# Side-chain swaps in a minibinder against DNA polymerase III subunit chi

Target, DNA polymerase III subunit chi from Rhodocyclales: MTQVFFYHDASDNLAAACALIKGVWKKRNPLLIYAPDPQLADTVDRALWASEAGSFIPHCRADSPLAAETPILIAARLEQVAQTERLMNLSRELPPAYQRFTTLVEVVSRDEQDRLAARERVHQYRADGCTVQFFDLSQR

Starting binder, a 78-residue minibinder: MDLAEEIERLLHQAERQFERFPDEEIREEFEDRLEALKFLRKKARHSPGDEELLEEARRLLREVQRAIKEKVKKLRSR

Predicted complex (target, then binder):
């Protein structure tokens, strides 16, 4: 049963995502980041790269030759990666076959279109029997 | 210059500096930075023209050096 952690109303959802990813990295847990849009994937890649002092997080694309050795991966197609532990969704789309993952993390901005798309996904997660835990980021 | 070899030198420098001043309070931070240096070395082998990798490796080494300097300063001020 997939457990959904739903972080919502982020003023800067990319910054919120990077903070969560850093916590995952410090524990050396695997994380797959769903980025079906190439522009989104590029944005996440650069944010995890050394854009801030002391914050470099080892990561690569799922089709990289380094992927087998890298716990944090960015993928447009989730079937490229076999791990089933943790998925992060930064897109407006429902991640395909998301129920194969133990944990799904959603990070959603305040933008109206992001919120409406995310509301539809929450309805689907509940209809599929997932537990959903909400985290309000509006004060951050 | 071979970027992977230069990052290798920085990695060995960081390891030697930590071995001279091992400290459990900063061990986890050092290990995170050493892992990052090892990752940058691997990436440089696959992207030998990407000079940004070396600049990031130098930044990580400076962070290791700063942490050691703060430890030495703390010991001398007691």
């Amino acid at each position: 049963m997939t457990q959904v952690f739903f972080y919502h109303d982020a003023s800067d959802n990319l910054a919120a995502a990077c903070a969560l990813i850093k916590g995952v990295w410090k524990k050396r847990n695997p994380l797959l980041i769903y980025a079906p849009d190439p522009q989104l994937a590029d944005t996440v890649d650069r944010a995890l790269w050394a854009s801030e002092a002391g914050s470099f997080i080892p990561h690569c694309r799922a089709d990289s030759p380094l992927a087998a050795e890298t716990p944090i991966l960015i993928a447009a197609r989730l079937e490229q990666v076999a791990q089933t532990e943790r998925l992060m969704n930064l897109s407006r789309e429902l991640p395909p076959a998301y129920q194969r993952f133990t944990t799904l993390v959603e990070v959603v901005s305040r933008d109206e279109q992001d919120r409406l798309a995310a509301r539809e996904r929450v309805h689907q997660y509940r209809a599929d029997g997932c537990t959903v835990q909400f985290f309000d980021l509006s004060q951050r | 210059m071979d970027l992977a070899e230069e990052i290798e030198r920085l990695l060995h420098q960081a390891e030697r500096q930590f071995e001279r001043f091992p400290d459990e309070e900063i061990r986890e931070e050092f290990e995170d930075r050493l892992e990052a240096l090892k990752f940058l070395r691997k990436k440089a082998r696959h992207s030998p023209g990407d000079e940004e990798l070396l600049e990031e490796a130098r930044r990580l080494l400076r962070e290791v050096q700063r942490a050691i300097k703060e430890k030495v300063k703390k010991l001398r001020s007691r």

The site on the target included the helical residues Trp25, Lys26, Asp45 and Trp49, along with loop residues such as Arg28, Gly54, Phe56, Pro58, His59, Leu66, Glu69 and Thr70. All structures and binding effects came from computer modelling, and none was measured.

The starting binder had no reliably modelled position on the target. It served as the first working design, and each new design was built from and compared with the working design of the moment.

## Design 1: D32G

D32G was predicted to be damaging. The swap removed an acidic side chain from the binder's second helix. Neither version docked convincingly, so contacts could not explain the result.

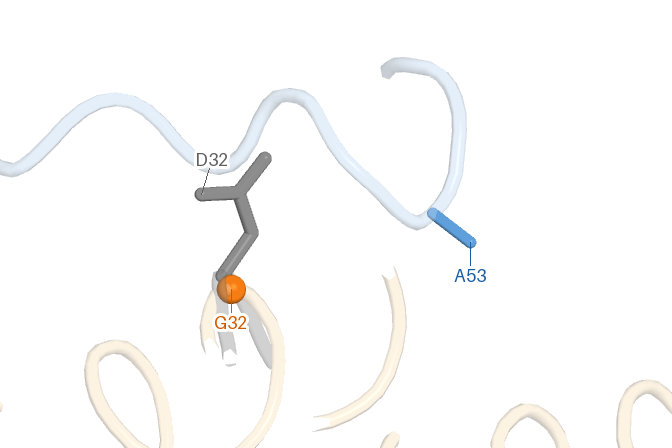
D32G near target Ala53, with the old binder overlaid on the new pose, the old side chain in gray, the new residue in orange and the target in blue. In every panel, a dashed line is a polar contact in that particular model; some don't hold up in repeat predictions, and the text doesn't count them.

## Design 2: F39Y

F39Y was predicted to be advantageous, and it became the working design. The binder now had a defined pose, with Tyr39 on helix 2 lying against target Phe56, Pro58, His59, Leu66 and Thr70. It also hydrogen-bonded to Thr70 and the His59 backbone. The hydroxyl that phenylalanine lacks probably helped locate the ring on this partly polar surface.

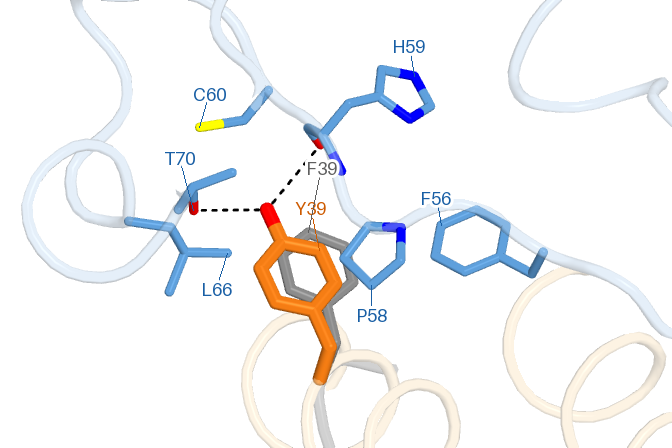
F39Y among target Phe56, Pro58, His59, Leu66 and Thr70.

## Design 3: Y39A

The prediction for Y39A was severely damaging. Alanine has neither the ring nor the hydroxyl, and the pose became uncertain, suggesting that binder Tyr39 had been an anchor.

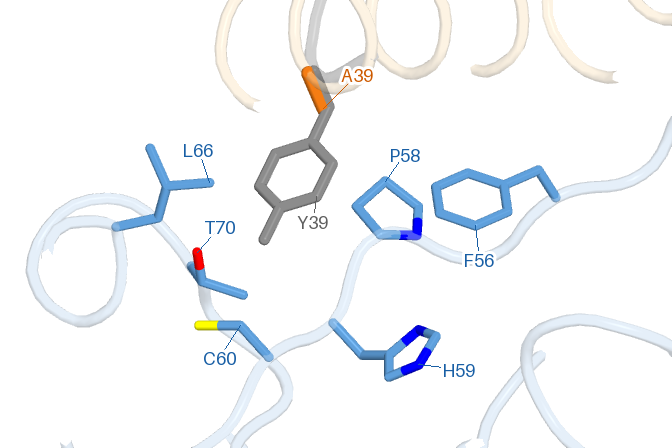
Y39A overlaid on the earlier pose, beside target Phe56, Pro58, His59 and Thr70.

## Design 4: E52G

E52G came out as damaging in the model. Binder Glu52, on helix 3, had only grazed target Trp49, yet the glycine version had no dependable pose. Glycine may have loosened the helix here, since so light a contact explained little.

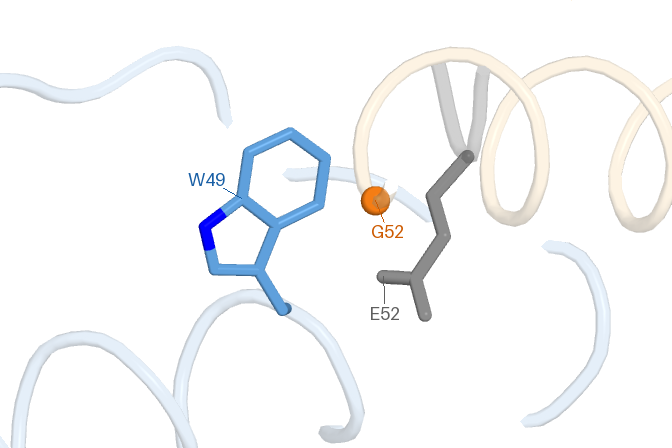
E52G beside target Trp49.

## Design 5: K42I

K42I was predicted to be highly damaging. Lys42 on the binder's second helix had formed a salt bridge with target Glu69. Uncharged isoleucine cannot make that pairing, which may be why the binder no longer settled on the site.

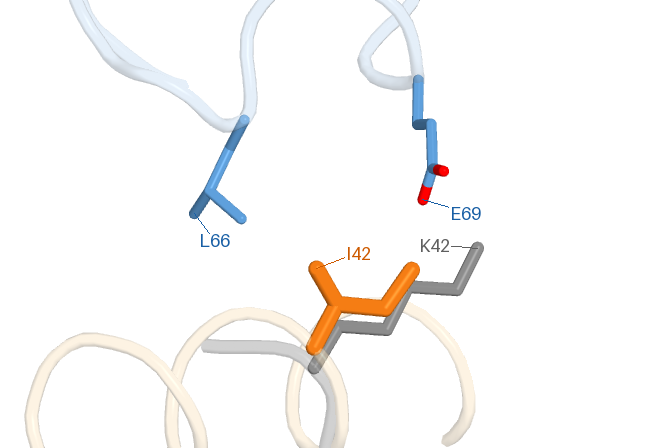
K42I near target Leu66 and Glu69.

## Design 6: K43D

Modelling rated K43D as very damaging. Binder Lys43 had rested against target Leu66, presumably through its long hydrocarbon stem. Aspartate is short and charged, a likely mismatch for a nonpolar neighbour, and no clear pose remained.

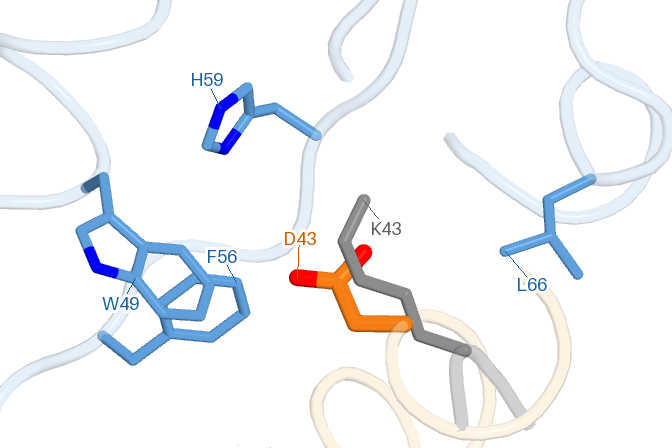
K43D overlaid on the earlier pose, near target Trp49 and Leu66.

## Design 7: Y39W, L53G and E56M

Together, Y39W, L53G and E56M were predicted to be strongly advantageous, and all were carried into the working design. Binder Trp39 covered target Phe56, Pro58, His59 and Leu66 and kept a hydrogen bond to Thr70, though not the one to the His59 backbone.

On helix 3, binder Met56 took over glutamate's place against target Trp49 and Phe56, plausibly a better partner for aromatic rings. Binder Gly53 gave up most of leucine's contact with target Trp49, while binder Glu52 now leaned on that ring. No single swap could be credited.

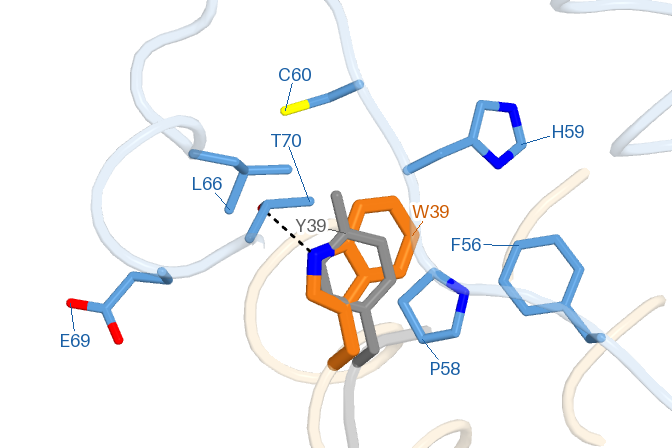
Y39W among target Phe56, Pro58, His59, Leu66 and Thr70.

## Design 8: R33L, E35M and K42D

R33L, E35M and K42D were jointly predicted to be severely damaging. On the binder, Arg33 had hydrogen-bonded to the backbone of target Gly54, and Glu35 had lain against target Trp25 and Arg28. The new design could not be placed reliably. Binder Asp42 would be expected to repel target Glu69, although the three effects were not separated.

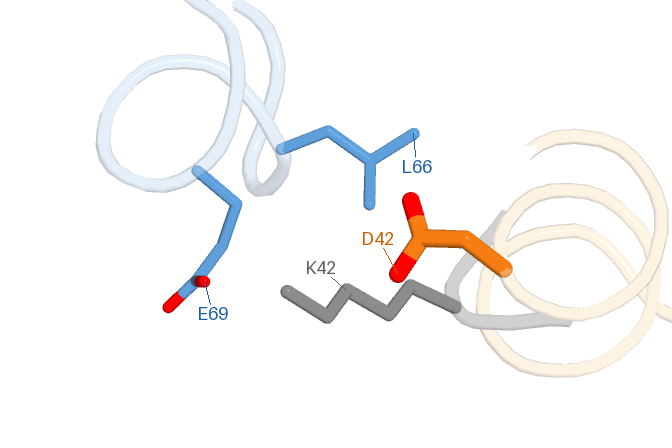
K42D overlaid on the earlier pose, near target Leu66 and Glu69.

## Design 9: K43F

K43F was advantageous by prediction and joined the working design. Binder Phe43 touched target Trp49 and Leu66, as lysine had, and binder Trp39 and Leu40 now also reached Trp49. An uncharged ring probably suited this hydrophobic patch better than lysine or aspartate.

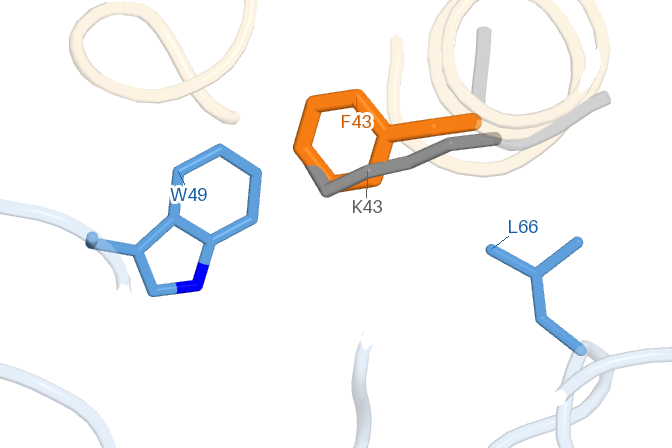
K43F beside target Trp49 and Leu66.

## Design 10: A36N

A36N was predicted to be damaging. Binder Ala36 had touched target Pro58, and asparagine added target Trp25, Phe56 and a hydrogen bond to the Phe56 backbone. However, binder Asp32 lost its salt bridge to target Lys26, and binder Arg33 and Glu35 lost packing against target Gly54 and Arg28, respectively. The larger side chain may have gained its contacts at its neighbours' expense.

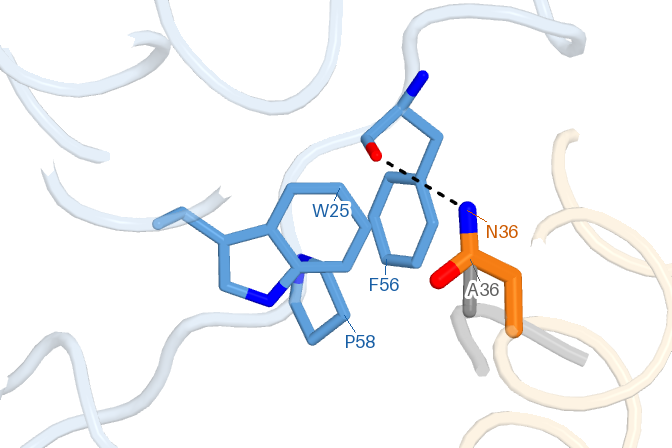
A36N near target Trp25, Phe56 and Pro58.

## Design 11: K42R

K42R was predicted to be tolerated, with little change either way, so the working design kept lysine. Binder Arg42 preserved both the packing and the salt bridge with target Glu69, suggesting that either long, positive side chain could serve.

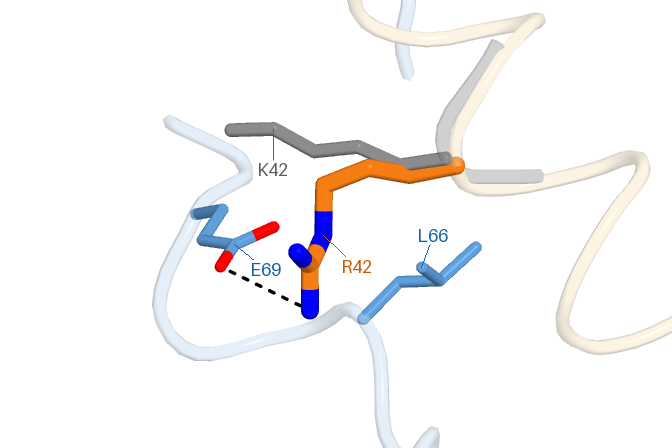
K42R near target Leu66 and Glu69.

## Design 12: V72E

The computed effect of V72E was damaging. Neither valine nor glutamate at this position in the binder's third helix touched the target consistently, so the contacts offered no explanation.

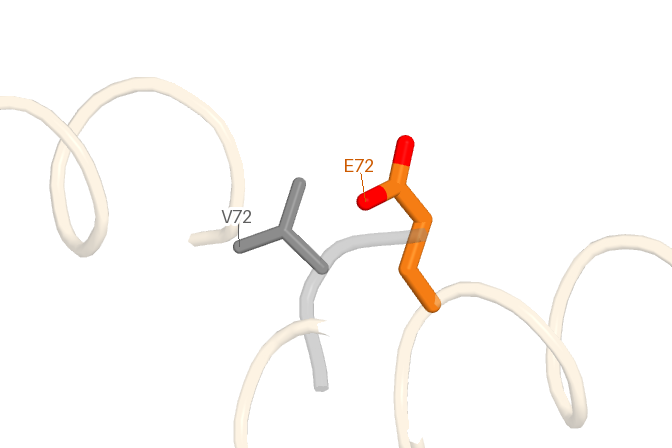
V72E, with no target residue close enough to draw.

## Design 13: E35K, F43A and L60M

The combination of E35K, F43A and L60M was predicted to be highly damaging. Binder Lys35 lost glutamate's contact with target Trp25 and put a positive charge beside target Arg28. Binder Ala43 no longer reached target Trp49 and only brushed Leu66. Binder Met60 traded leucine's contact with target Ala53 for Gly54, Ser55 and Phe56. Repulsion and lost hydrophobic packing were both plausible causes.

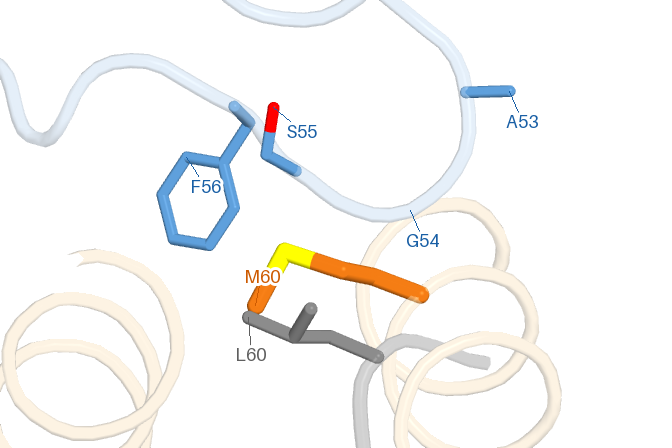
L60M beside target Ala53, Gly54, Ser55 and Phe56.

## Design 14: R33V, A36N and K42F

As a set, R33V, A36N and K42F were very damaging in the model. Binder Val33 lost arginine's contact with target Gly54, and binder Asn36 met target Phe56 instead of Pro58. Binder Phe42 lay against target Leu66 and Glu69 without a salt bridge. A36N had already fared poorly alone, but each swap's share here was unclear.

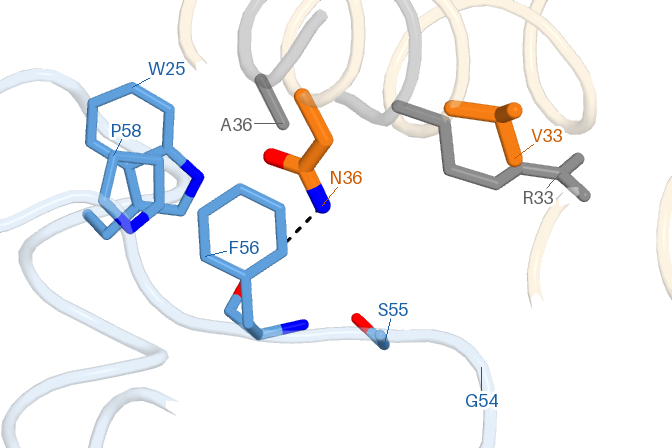
A36N and R33V near target Trp25, Gly54, Phe56 and Pro58.

## Design 15: K42F

On its own, K42F was predicted to be severely damaging. The ring gained contact with target Leu66 but gave up the salt bridge to Glu69. The pose shifted, and binder Asp32 lost its pairing with target Lys26. With the isoleucine and arginine results, this suggested that positive charge mattered more than added packing at binder position 42.

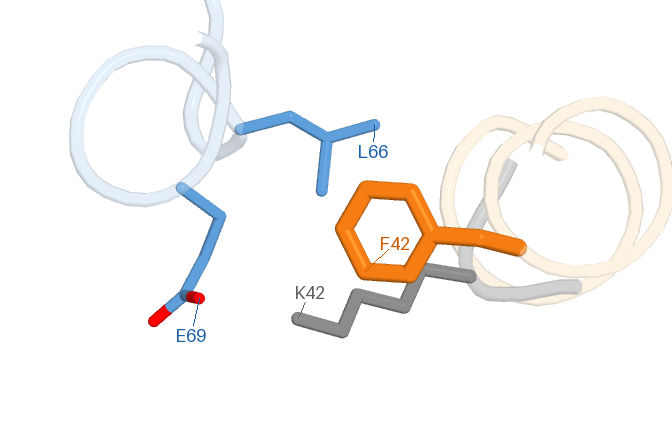
K42F near target Leu66 and Glu69.

## Design 16: A36Q, L40E and R59H

Modelling found A36Q, L40E and R59H highly damaging in combination, and the pose became unreliable. Binder Leu40 had packed against target Trp49 and Phe56, probably a poor setting for a carboxylate. Glutamine may also have crowded the space between binder position 36 and target Pro58. Binder Arg59 had made only glancing contact with target Ala53.

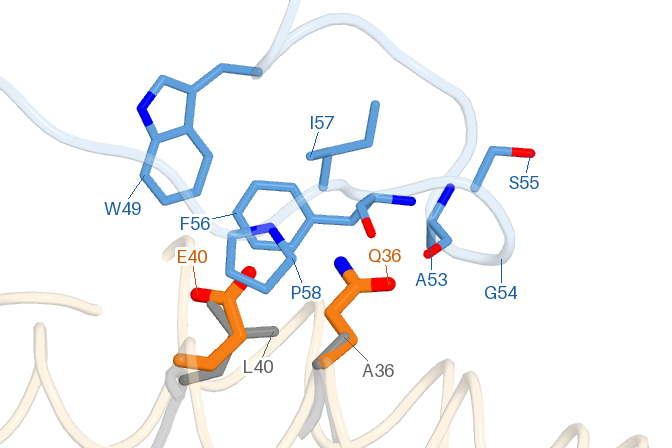
A36Q and L40E overlaid on the earlier pose, near target Trp49, Phe56 and Pro58.

## Design 17: L10I, E52R and E63A

L10I, E52R and E63A were together predicted to be advantageous, giving a new working design. Binder Glu52 had by then no consistent target contact, whereas arginine formed a salt bridge with target Asp45 and lay against Trp49. Binder Ala63 exchanged glutamate's hydrogen bond to the backbone of target Gly54 for packing, and binder Arg33 now bonded to that backbone. Position 10, on the binder's first helix, stayed off the interface. The new charge pair was an appealing explanation, but it was not tested alone.

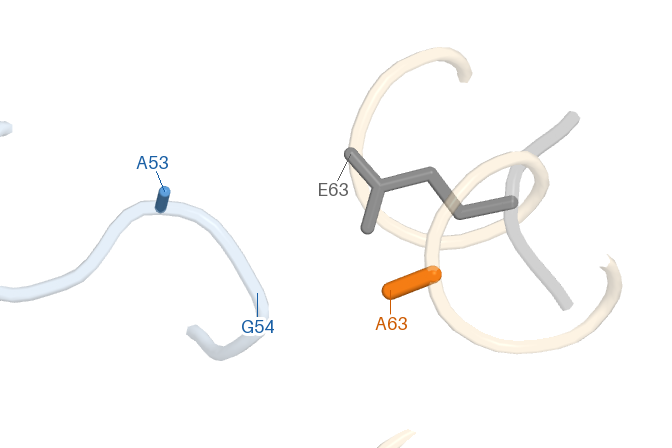
E63A beside target Ala53 and Gly54.

## Design 18: E35R, W39L and H46I

The predicted effect of E35R, W39L and H46I was severely damaging. Binder Leu39 kept only target Pro58, losing tryptophan's contacts with Phe56, His59 and Leu66 and its hydrogen bond to Thr70. Binder Arg35 left target Trp25 and brought a like charge close to Arg28. Binder Ile46 retained histidine's contacts with target Pro65 and Leu66, which made the other two swaps the likelier causes.

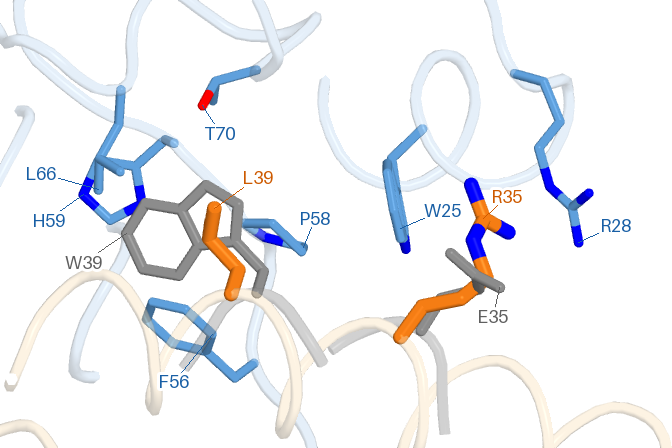
W39L and E35R near target Trp25, Arg28, Phe56, Pro58 and Thr70.

## The resulting binder

Design 17 was the best overall, with a confidently modelled interface and a large predicted advantage over the start. It carried L10I, F39W (by way of tyrosine), K43F, E52R, L53G, E56M and E63A.

Final sequence: MDLAEEIERILHQAERQFERFPDEEIREEFEDRLEALKWLRKFARHSPGDERGLEMARRLLRAVQRAIKEKVKKLRSR

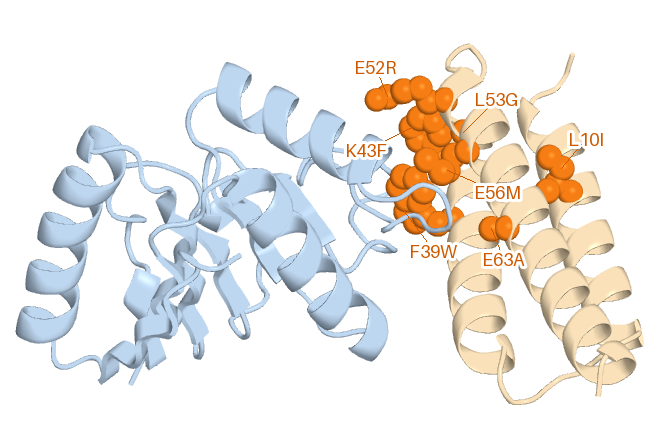
The final complex, with the target in pale blue, the binder in pale orange and side chains that differ from the start as orange spheres.

## What this target wants from a binder

The predictions favored an interface built on the binder's second and third helices. At binder position 39, they favored a large ring able to donate a hydrogen bond, tyrosine or tryptophan, spanning target Phe56, Pro58, His59 and Leu66 and bonding to Thr70. Beside it, the hydrophobic binder residues Leu40, Phe43 and Met56 covered the patch formed by target Trp49, Phe56 and Leu66. Small residues sat at binder positions 36 and 63, against target Phe56 and Gly54, respectively.

Around this core, the predictions favored complementary charges, most clearly lysine or arginine at binder position 42 opposite target Glu69. The best design also paired binder Asp32 with target Lys26 and Arg28, and binder Arg52 with target Asp45.

The modelled results argued against shrinking binder position 39, removing the positive charge at 42, or placing aspartate at 43, asparagine at 36, glycine at 32 or 52, or glutamate at 72. Positive charge at 35 and an acid at 40 also looked worth avoiding, although both were tried only alongside other swaps.